Scientist: The target is the bacterial damage-inducible protein DinB: MDHFPDLLRVQYDLARDSRGELLKFCGRLALEEFVLENSAFGRGSVRNLLTHIGNTYLYWIGEVCLGRDMTYAEYNSIPDLMGILRHFDLVDRVMGSFLAESGDLGLREATFQLNGSPGKASFLKIFTHTLSHEFHHKGQILSLCRHLGYIPVDTDIMR

The starting minibinder is: NFDFFFDFDDLDDFSDEELVEFINLLLALVKEAFDEGDEEEGEELKSILYKAVDRYIEQLAQQ

In silico complex, binder last:
């Protein structure tokens, strides 16, 4: 049964397409706005939220599922959109490795530490979480951009 | 009010392919809700998505 690889590829393609449009839009922000921290939005800035999204993929897929020794970006180590693009290039490579190993991903489980407590979940559940996590933080980034006076997508702003 | 489009028990009758299609739809709906800033709907759809994924994993384990 090889429908798992097709399912996960379709889902990650949805996330990549969504991310591509977001990153294209983020190219319209001034650098000062891109890194401007606003404590009302969790991680503070568009740059921080984008970095966090990438690190979450690297942790859950790279370290937890694939057992790799991953390095995570500090927010201030990524100064601009070019750095974010490179960060997501690494994410795409890690996700590509995961999808290539696919097998019975729904039945494979990983163990991990969450807030000092052990946890266990299937690879499929972890994968689904990383996508929904990205979509949630994308929503926060769009809200930040609206706060800055931008209109991210014409259909996203109702009069 | 249509409180829940599918009763959770209704998922027990889905084939593997029907569950996959439903999961893909839910993921797209989660994205759209968060894109529009509808946090409450996004979280509700995410909860349904996770239940559908759990059901799919359970169904595969029974095979």
């Amino acid at each position: 049964m090889d429908h798992f690889p097709d399912l996960l590829r379709v889902q990650y393609d949805l996330a990549r397409d969504s991310r591509g449009e977001l990153l294209k839009f983020c190219g319209r922000l001034a650098l000062e706005e891109f890194v401007l921290e606003n404590s009302a939005f969790g991680r503070g800035s568009v740059r921080n939220l984008l970095t966090h999204i990438g690190n979450t993929y690297l942790y859950w897929i790279g370290e937890v599922c694939l057992g790799r020794d991953m390095t995570y970006a500090e927010y201030n180590s990524i100064p601009d959109l070019m750095g974010i693009l490179r960060h997501f290039d690494l994410v795409d490579r890690v996700m590509g490795s995961f999808l290539a190993e696919s097998g019975d991903l729904g039945l494979r489980e990983a163990t991990f530490q969450l807030n000092g407590s052990p946890g266990k979940a299937s690879f499929l559940k972890i994968f689904t979480h990383t996508l929904s996590h990205e979509f949630h933080h994308k929503g926060q980034i769009l809200s930040l951009c609206r706060h800055l006076g931008y209109i991210p997508v014409d259909t996203d702003i109702m009069r | 009010n249509f409180d829940f489009f599918f009763d959770f028990d209704d998922l027990d009758d889905f084939s593997d392919e029907e569950l996959v299609e439903f999961i893909n739809l839910l993921l797209a709906l989660v994205k759209e809700a968060f894109d529009e800033g509808d946090e409450e709907e996004g979280e509700e759809l995410k909860s349904i998505l996770y239940k559908a994924v759990d059901r799919y994993i359970e169904q595969l384990a029974q095979q």

Every structure and binding effect here is a computed prediction rather than a measurement.

In the first round, how does a binder with E to D at position 43 and Y to T at position 56 compare with the running best, our starting design? Both sit in helix 3, where E43 grazes target H136 and Y56 rests against target F4 and L124.

Colleague: Its predicted affinity falls far short. D43 has no lasting contact, and T56 only brushes L124. Threonine is probably too small to cover that hydrophobic patch, though either substitution could contribute.

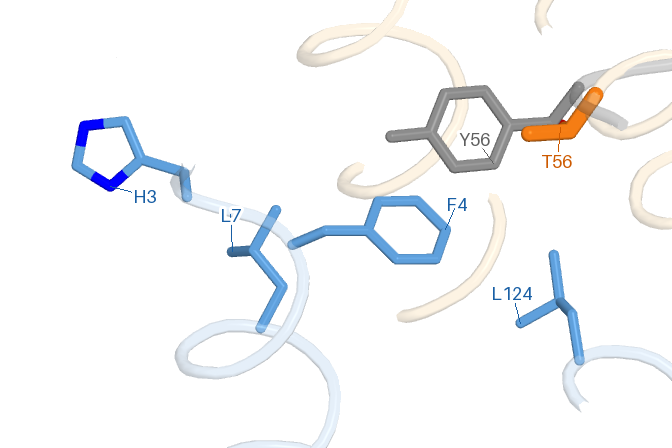
Y to T at position 56 near target F4 and L124, with the old side chain gray, the new one orange and target residues blue. Here and below, any dashes link polar atoms that lie close in one sampled model; the text goes by what most predictions agree on, which may be fewer bonds.

Scientist: Is binding impaired by Y to A at position 50 with V to A at position 53? Y50 lies against target K125, T128 and H129 and hydrogen-bonds to H129 and S132. V53 touches target L124, K125 and T128.

Colleague: Yes, severely, in the prediction, and no reliable binding arrangement emerges. Two alanines likely strip away too much contact surface and cannot replace the tyrosine's hydrogen bonds.

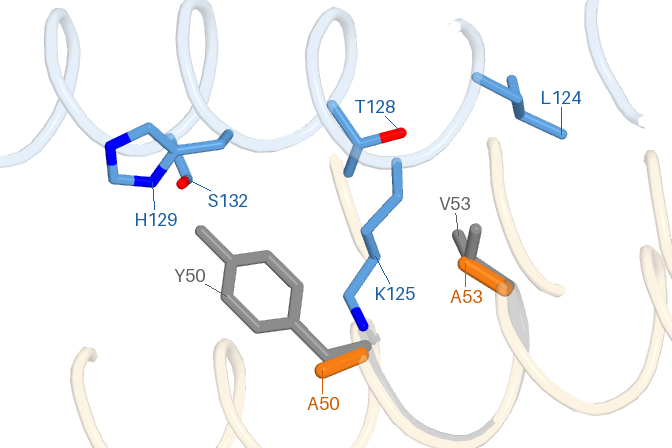
Alanines at positions 50 and 53, laid onto the earlier pose near target K125, T128 and H129.

Scientist: Assess whether N to L at position 24 with V to I at position 30 damages binding. In helix 2, N24 hydrogen-bonds to target Q11, while V30 has no regular target partner.

Colleague: It does; predicted binding suffers greatly, and the binder's placement is uncertain. Leucine cannot keep that hydrogen bond, and isoleucine might crowd the binder's own fold, but the cause is unresolved.

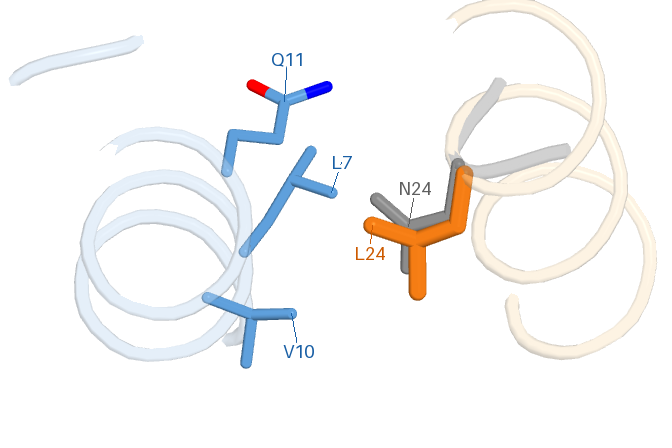
N to L at position 24 near target L7, V10 and Q11.

Scientist: So if I introduce E to F at position 43 and V to M at position 53, does binding go down? E43 skims target H136, and V53 meets target L124, K125 and T128.

Colleague: No, it is predicted to hold steady, so the running best stays. F43 settles against H136 and M53 keeps L124 and T128, but binder N24 loses its hydrogen bond. Gains and losses may cancel.

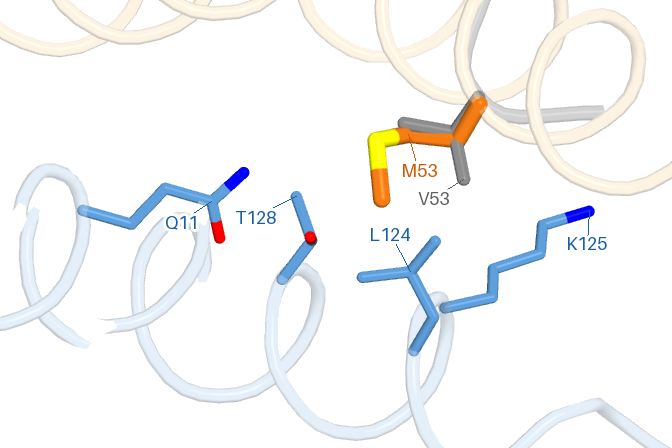
V to M at position 53 near target L124, K125 and T128.

Scientist: How does I to G at position 23 with L to Y at position 60 compare? I23, in helix 2, grazes target Q11. L60, late in helix 3, contacts target F4 and L107.

Colleague: It falls far below the running best in predicted affinity, with no dependable pose. Glycine tends to destabilize helices, and tyrosine may be too bulky here.

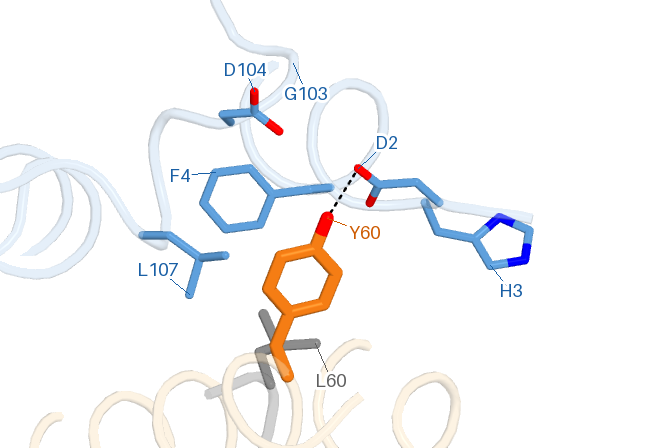
L to Y at position 60 near target F4, D104 and L107.

Scientist: Is binding impaired by N to Q at position 24 and F to L at position 34? N24 has its hydrogen bond to target Q11, and F34, in helix 2, lies against target F135 and H136.

Colleague: Yes, heavily, by the prediction, which leaves the docking unsettled. Leucine may be a poor replacement for a ring among aromatic neighbours, though the longer glutamine could also be responsible.

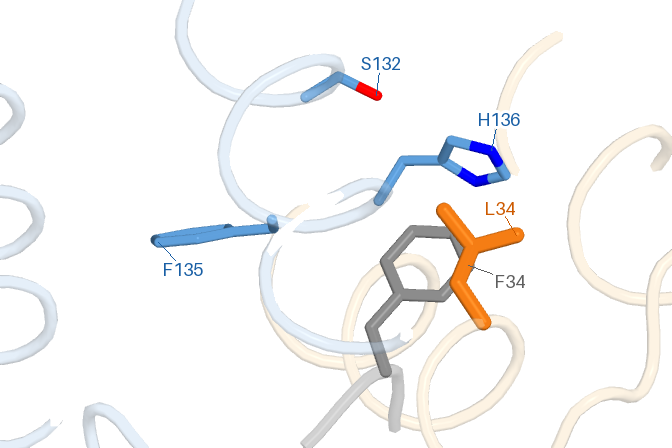
F to L at position 34 near target F135 and H136.

Scientist: Assess whether E to K at position 39 with D to W at position 54 damages binding. In helix 3, E39 hydrogen-bonds to target H136, and D54 forms a salt bridge with target K125.

Colleague: It does; modelled binding suffers badly, and no trustworthy complex appears. Both acidic groups are gone, which plausibly costs both polar links.

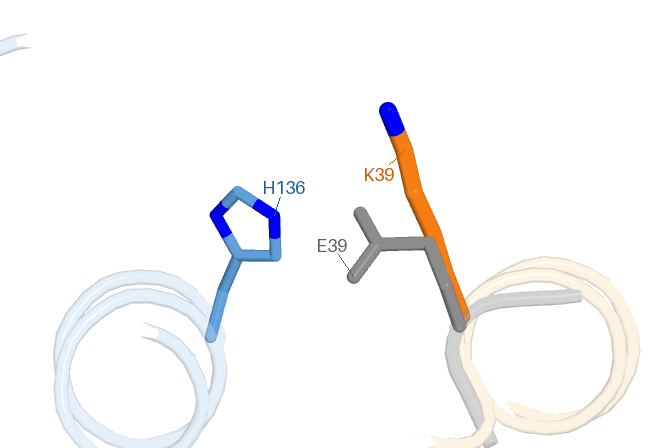
E to K at position 39, laid onto the earlier pose near target H136.

Scientist: If I introduce L to W at position 27 and D to Q at position 54, does binding go down? L27, in helix 2, nestles among target Q11, L14, L131 and F135, and D54 pairs with target K125.

Colleague: Yes, it is predicted to drop sharply, without a clear pose. Tryptophan may overfill leucine's space, and neutral glutamine cannot form a salt bridge.

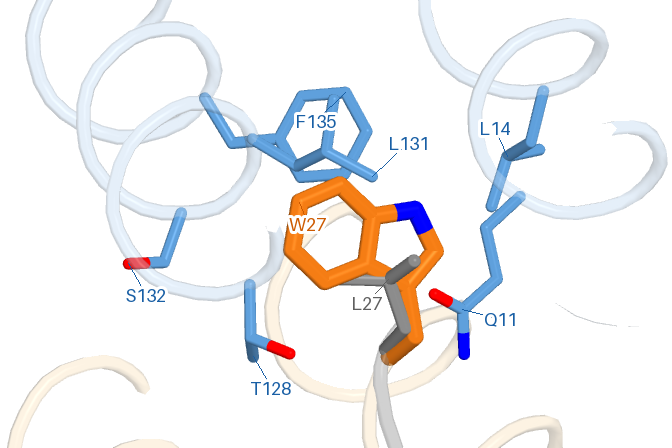
L to W at position 27, laid onto the earlier pose near target L14, L131 and F135.

Scientist: How does L to I at position 27 with E to K at position 39 compare? L27 fills that same site, and E39 bonds to target H136.

Colleague: Its computed affinity falls far short, and its position on the target is again doubtful. Isoleucine's earlier branch may fit poorly, while lysine cannot accept a hydrogen bond as glutamate does.

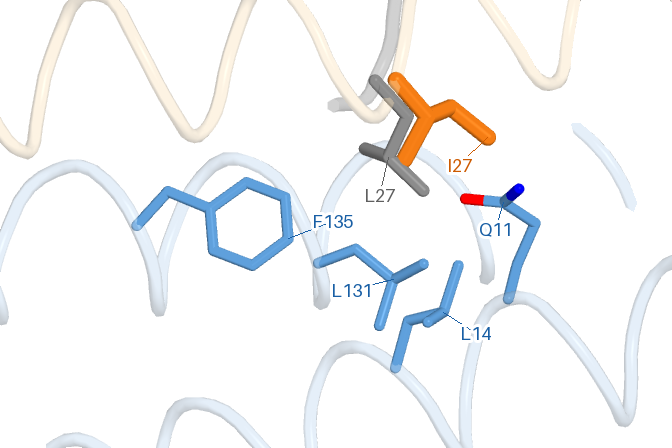
L to I at position 27 near target Q11, L14, L131 and F135.

Scientist: Is binding impaired by K to T at position 31 and Y to S at position 50? K31, in helix 2, touches target L14 and F135, close to the like charge of target K138. Y50 spans target K125, T128, H129 and S132.

Colleague: Yes, the predicted impairment is large. T31 contacts target F135 and I157 and hydrogen-bonds to K138, while S50 only hydrogen-bonds to K125. Losing the tyrosine's broad footprint probably outweighs those new bonds.

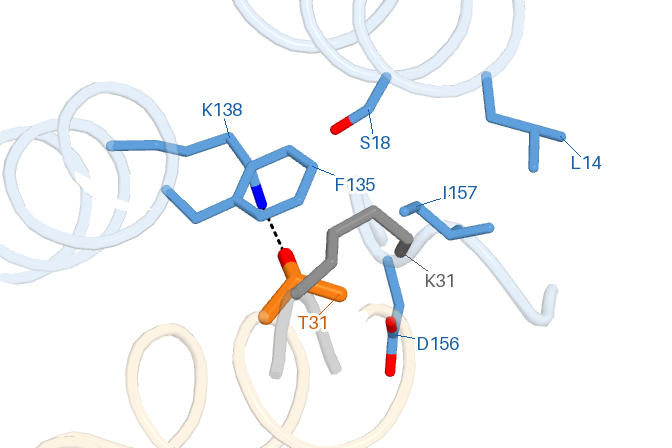
K to T at position 31 near target F135, K138 and I157.

Scientist: Assess whether V to I at position 20 with L to I at position 27 damages binding. V20, in helix 2, touches target L7, and L27 meets target Q11, L14, L131 and F135.

Colleague: It does; expected binding suffers greatly. I20 contacts target F4 instead, and I27 loses L14 and L131. That suggests leucine's shape matters, although neither substitution is isolated.

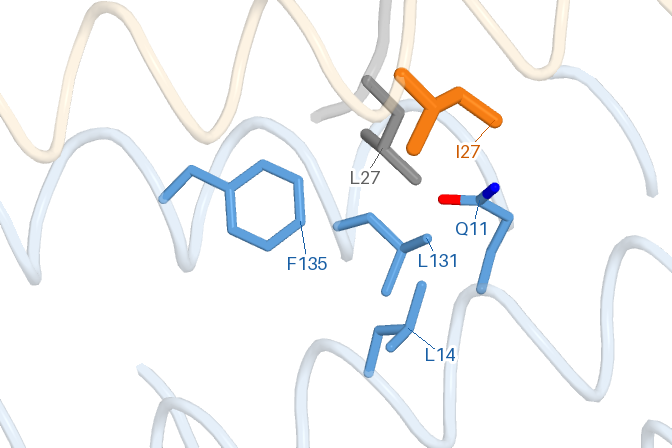
L to I at position 27 beside target L14, L131 and F135.

Scientist: If I introduce N to L at position 24 and L to A at position 60, does binding go down? N24 bonds to target Q11, and L60 covers target F4 and L107.

Colleague: Yes, predicted binding drops. L24 lies against target L7, V10 and Q11, but A60 hardly reaches L107. The hydrophobic contact lost at 60 may exceed that gained at 24.

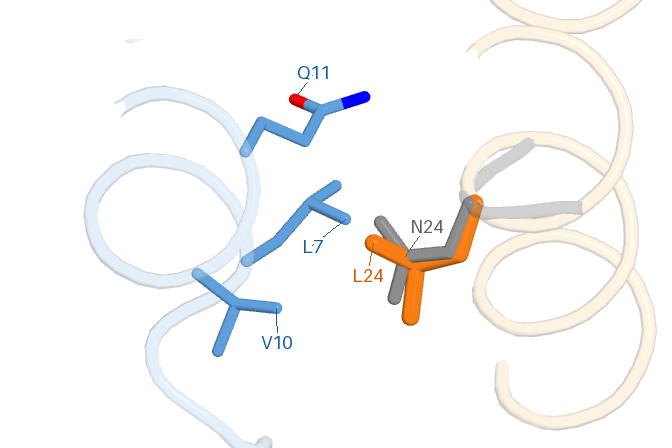
N to L at position 24 beside target L7, V10 and Q11.

Scientist: How does I to V at position 57 with A to R at position 61 compare? Toward the end of helix 3, I57 touches target L124, and A61 grazes target L107.

Colleague: It is predicted to outperform the running best, so both substitutions carry forward. V57 contacts target L107, S122 and L124. R61 hydrogen-bonds to the backbone of L107 and forms a salt bridge with target E109. Arginine's reach and charge plausibly help, though valine may share the credit. Binder N24 loses its hydrogen bond.

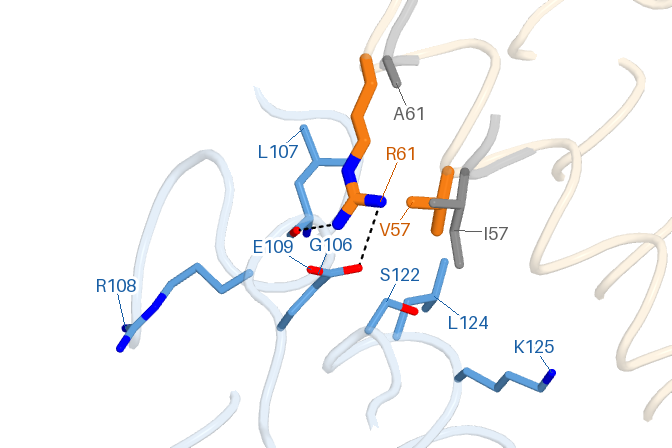
I to V at position 57 and A to R at position 61 near target L107, E109, S122 and L124.

Scientist: Is binding now impaired by V to E at position 53 and L to S at position 60? V53 meets target L124, K125 and T128, and L60 meets target F4 and L107.

Colleague: Yes, the prediction has it impaired. E53 retains L124 and hydrogen-bonds to T128, while S60 keeps only L107. Polar side chains probably suit these largely hydrophobic spots less well.

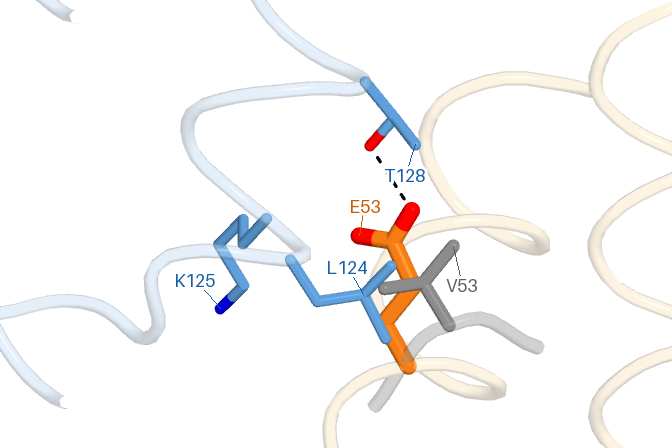
V to E at position 53 near target L124, K125 and T128.

Scientist: Assess whether D to E at position 16 with D to T at position 35 damages binding. At opposite ends of helix 2, D16 brushes target H3, while D35 touches target L142 and forms a salt bridge with target K138.

Colleague: It does; computed binding suffers. E16 finds no stable partner, and T35 only skims its neighbours. The missing salt bridge is the likeliest cause.

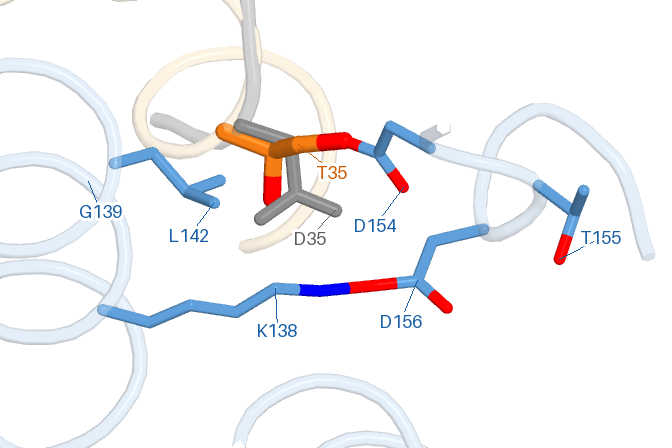
D to T at position 35 near target K138, L142 and D156.

Scientist: If I introduce N to L at position 24 and K to L at position 31, does binding go down? N24 now just grazes target L7, V10 and Q11. K31 touches target L14 and F135, near positive K138.

Colleague: No, it is predicted to go up, and both join the running best. The binder shifts, placing L24 against target F4, L7 and Q11, and L31 against target L131, S132 and F135. Extra hydrophobic contact and less repulsion may help. Since L24 also appears in weaker variants, any benefit seems to depend on context.

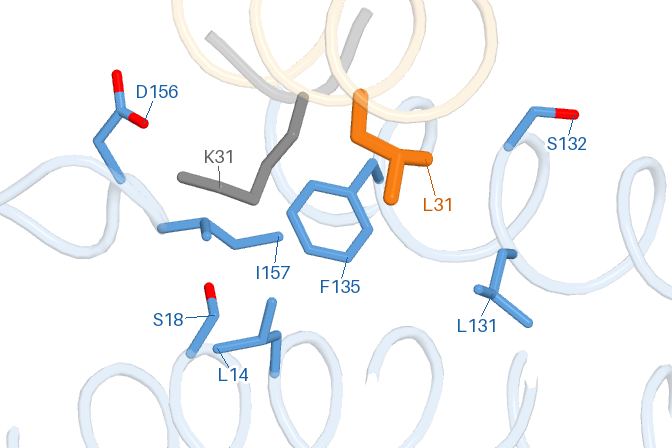
K to L at position 31 near target L131, S132 and F135.

Scientist: How does L to K at position 31 with K to M at position 46 compare? L31 touches target L131, S132 and F135, and K46, in helix 3, brushes target S132.

Colleague: It closely matches the running best in predicted affinity and is not kept. The pose moves again, K31 returns to target L14 and F135 near K138, and M46 rests on S132. Either methionine compensates, or leucine at 31 matters little.

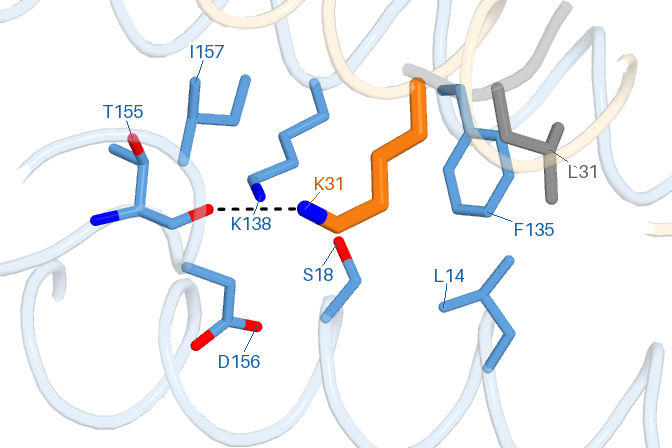
L to K at position 31 near target L14, F135 and K138.

Scientist: Is binding impaired by V to A at position 20 and V to I at position 53? V20 now contacts target M1 and F4, and V53 contacts target L124 and K125.

Colleague: No, it is predicted to be preserved, and the running best stands. A20 keeps both partners, and I53 adds target T128. Both sites seem to tolerate modest changes in hydrophobic size.

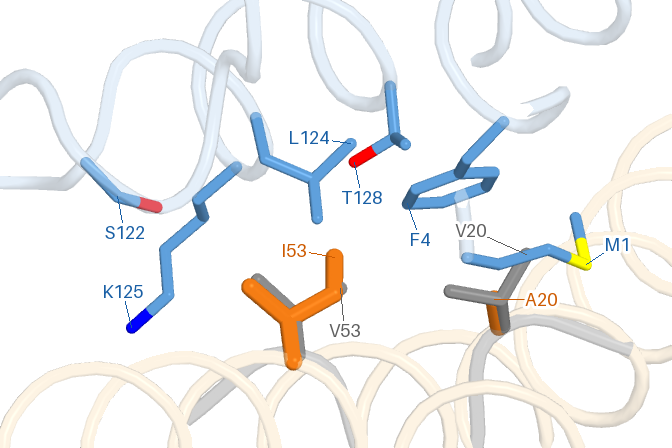
V to A at position 20 and V to I at position 53 near target M1, F4, L124 and T128.

Scientist: Which design is best overall?

Colleague: The one carrying L24, L31, V57 and R61, which has a confidently modelled interface and better predicted binding than the start: NFDFFFDFDDLDDFSDEELVEFILLLLALVLEAFDEGDEEEGEELKSILYKAVDRYVEQLRQQ

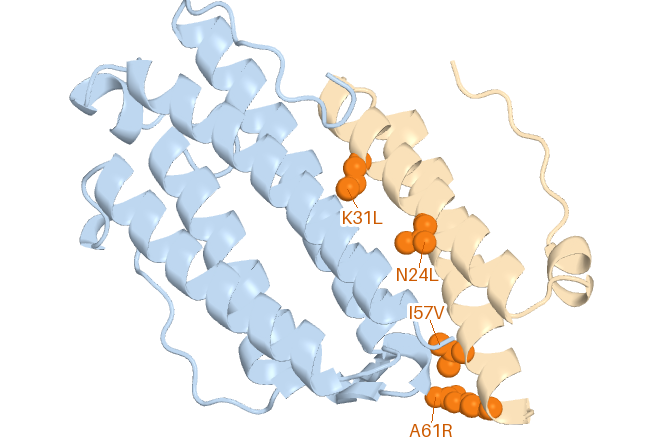
The final complex, with the target pale blue, the binder pale orange and side chains differing from the start as orange spheres.

Scientist: What does this target want from a binder?

Colleague: Substitutions come in pairs, so individual preferences are inferred. On binder helix 2, the predictions favor leucine at 27 by target L131, an aromatic ring at 34 by target F135 and H136, and aspartate at 35 for target K138. Leucines at 24 and 31 work together, though 31 can also accommodate lysine.

On helix 3, they favor tyrosine at 50 by target H129, and hydrophobic cover for target F4, L107 and L124: valine, isoleucine or methionine at 53, tyrosine at 56, valine at 57 and leucine at 60. Around these, they favor acids at 39 and 54 for target H136 and K125, and arginine at 61 for target E109.

The predictions argue against shrinking the binder's tyrosines, reshaping leucine 27 or 60, putting glycine inside a helix, or removing the acids at 35, 39 and 54.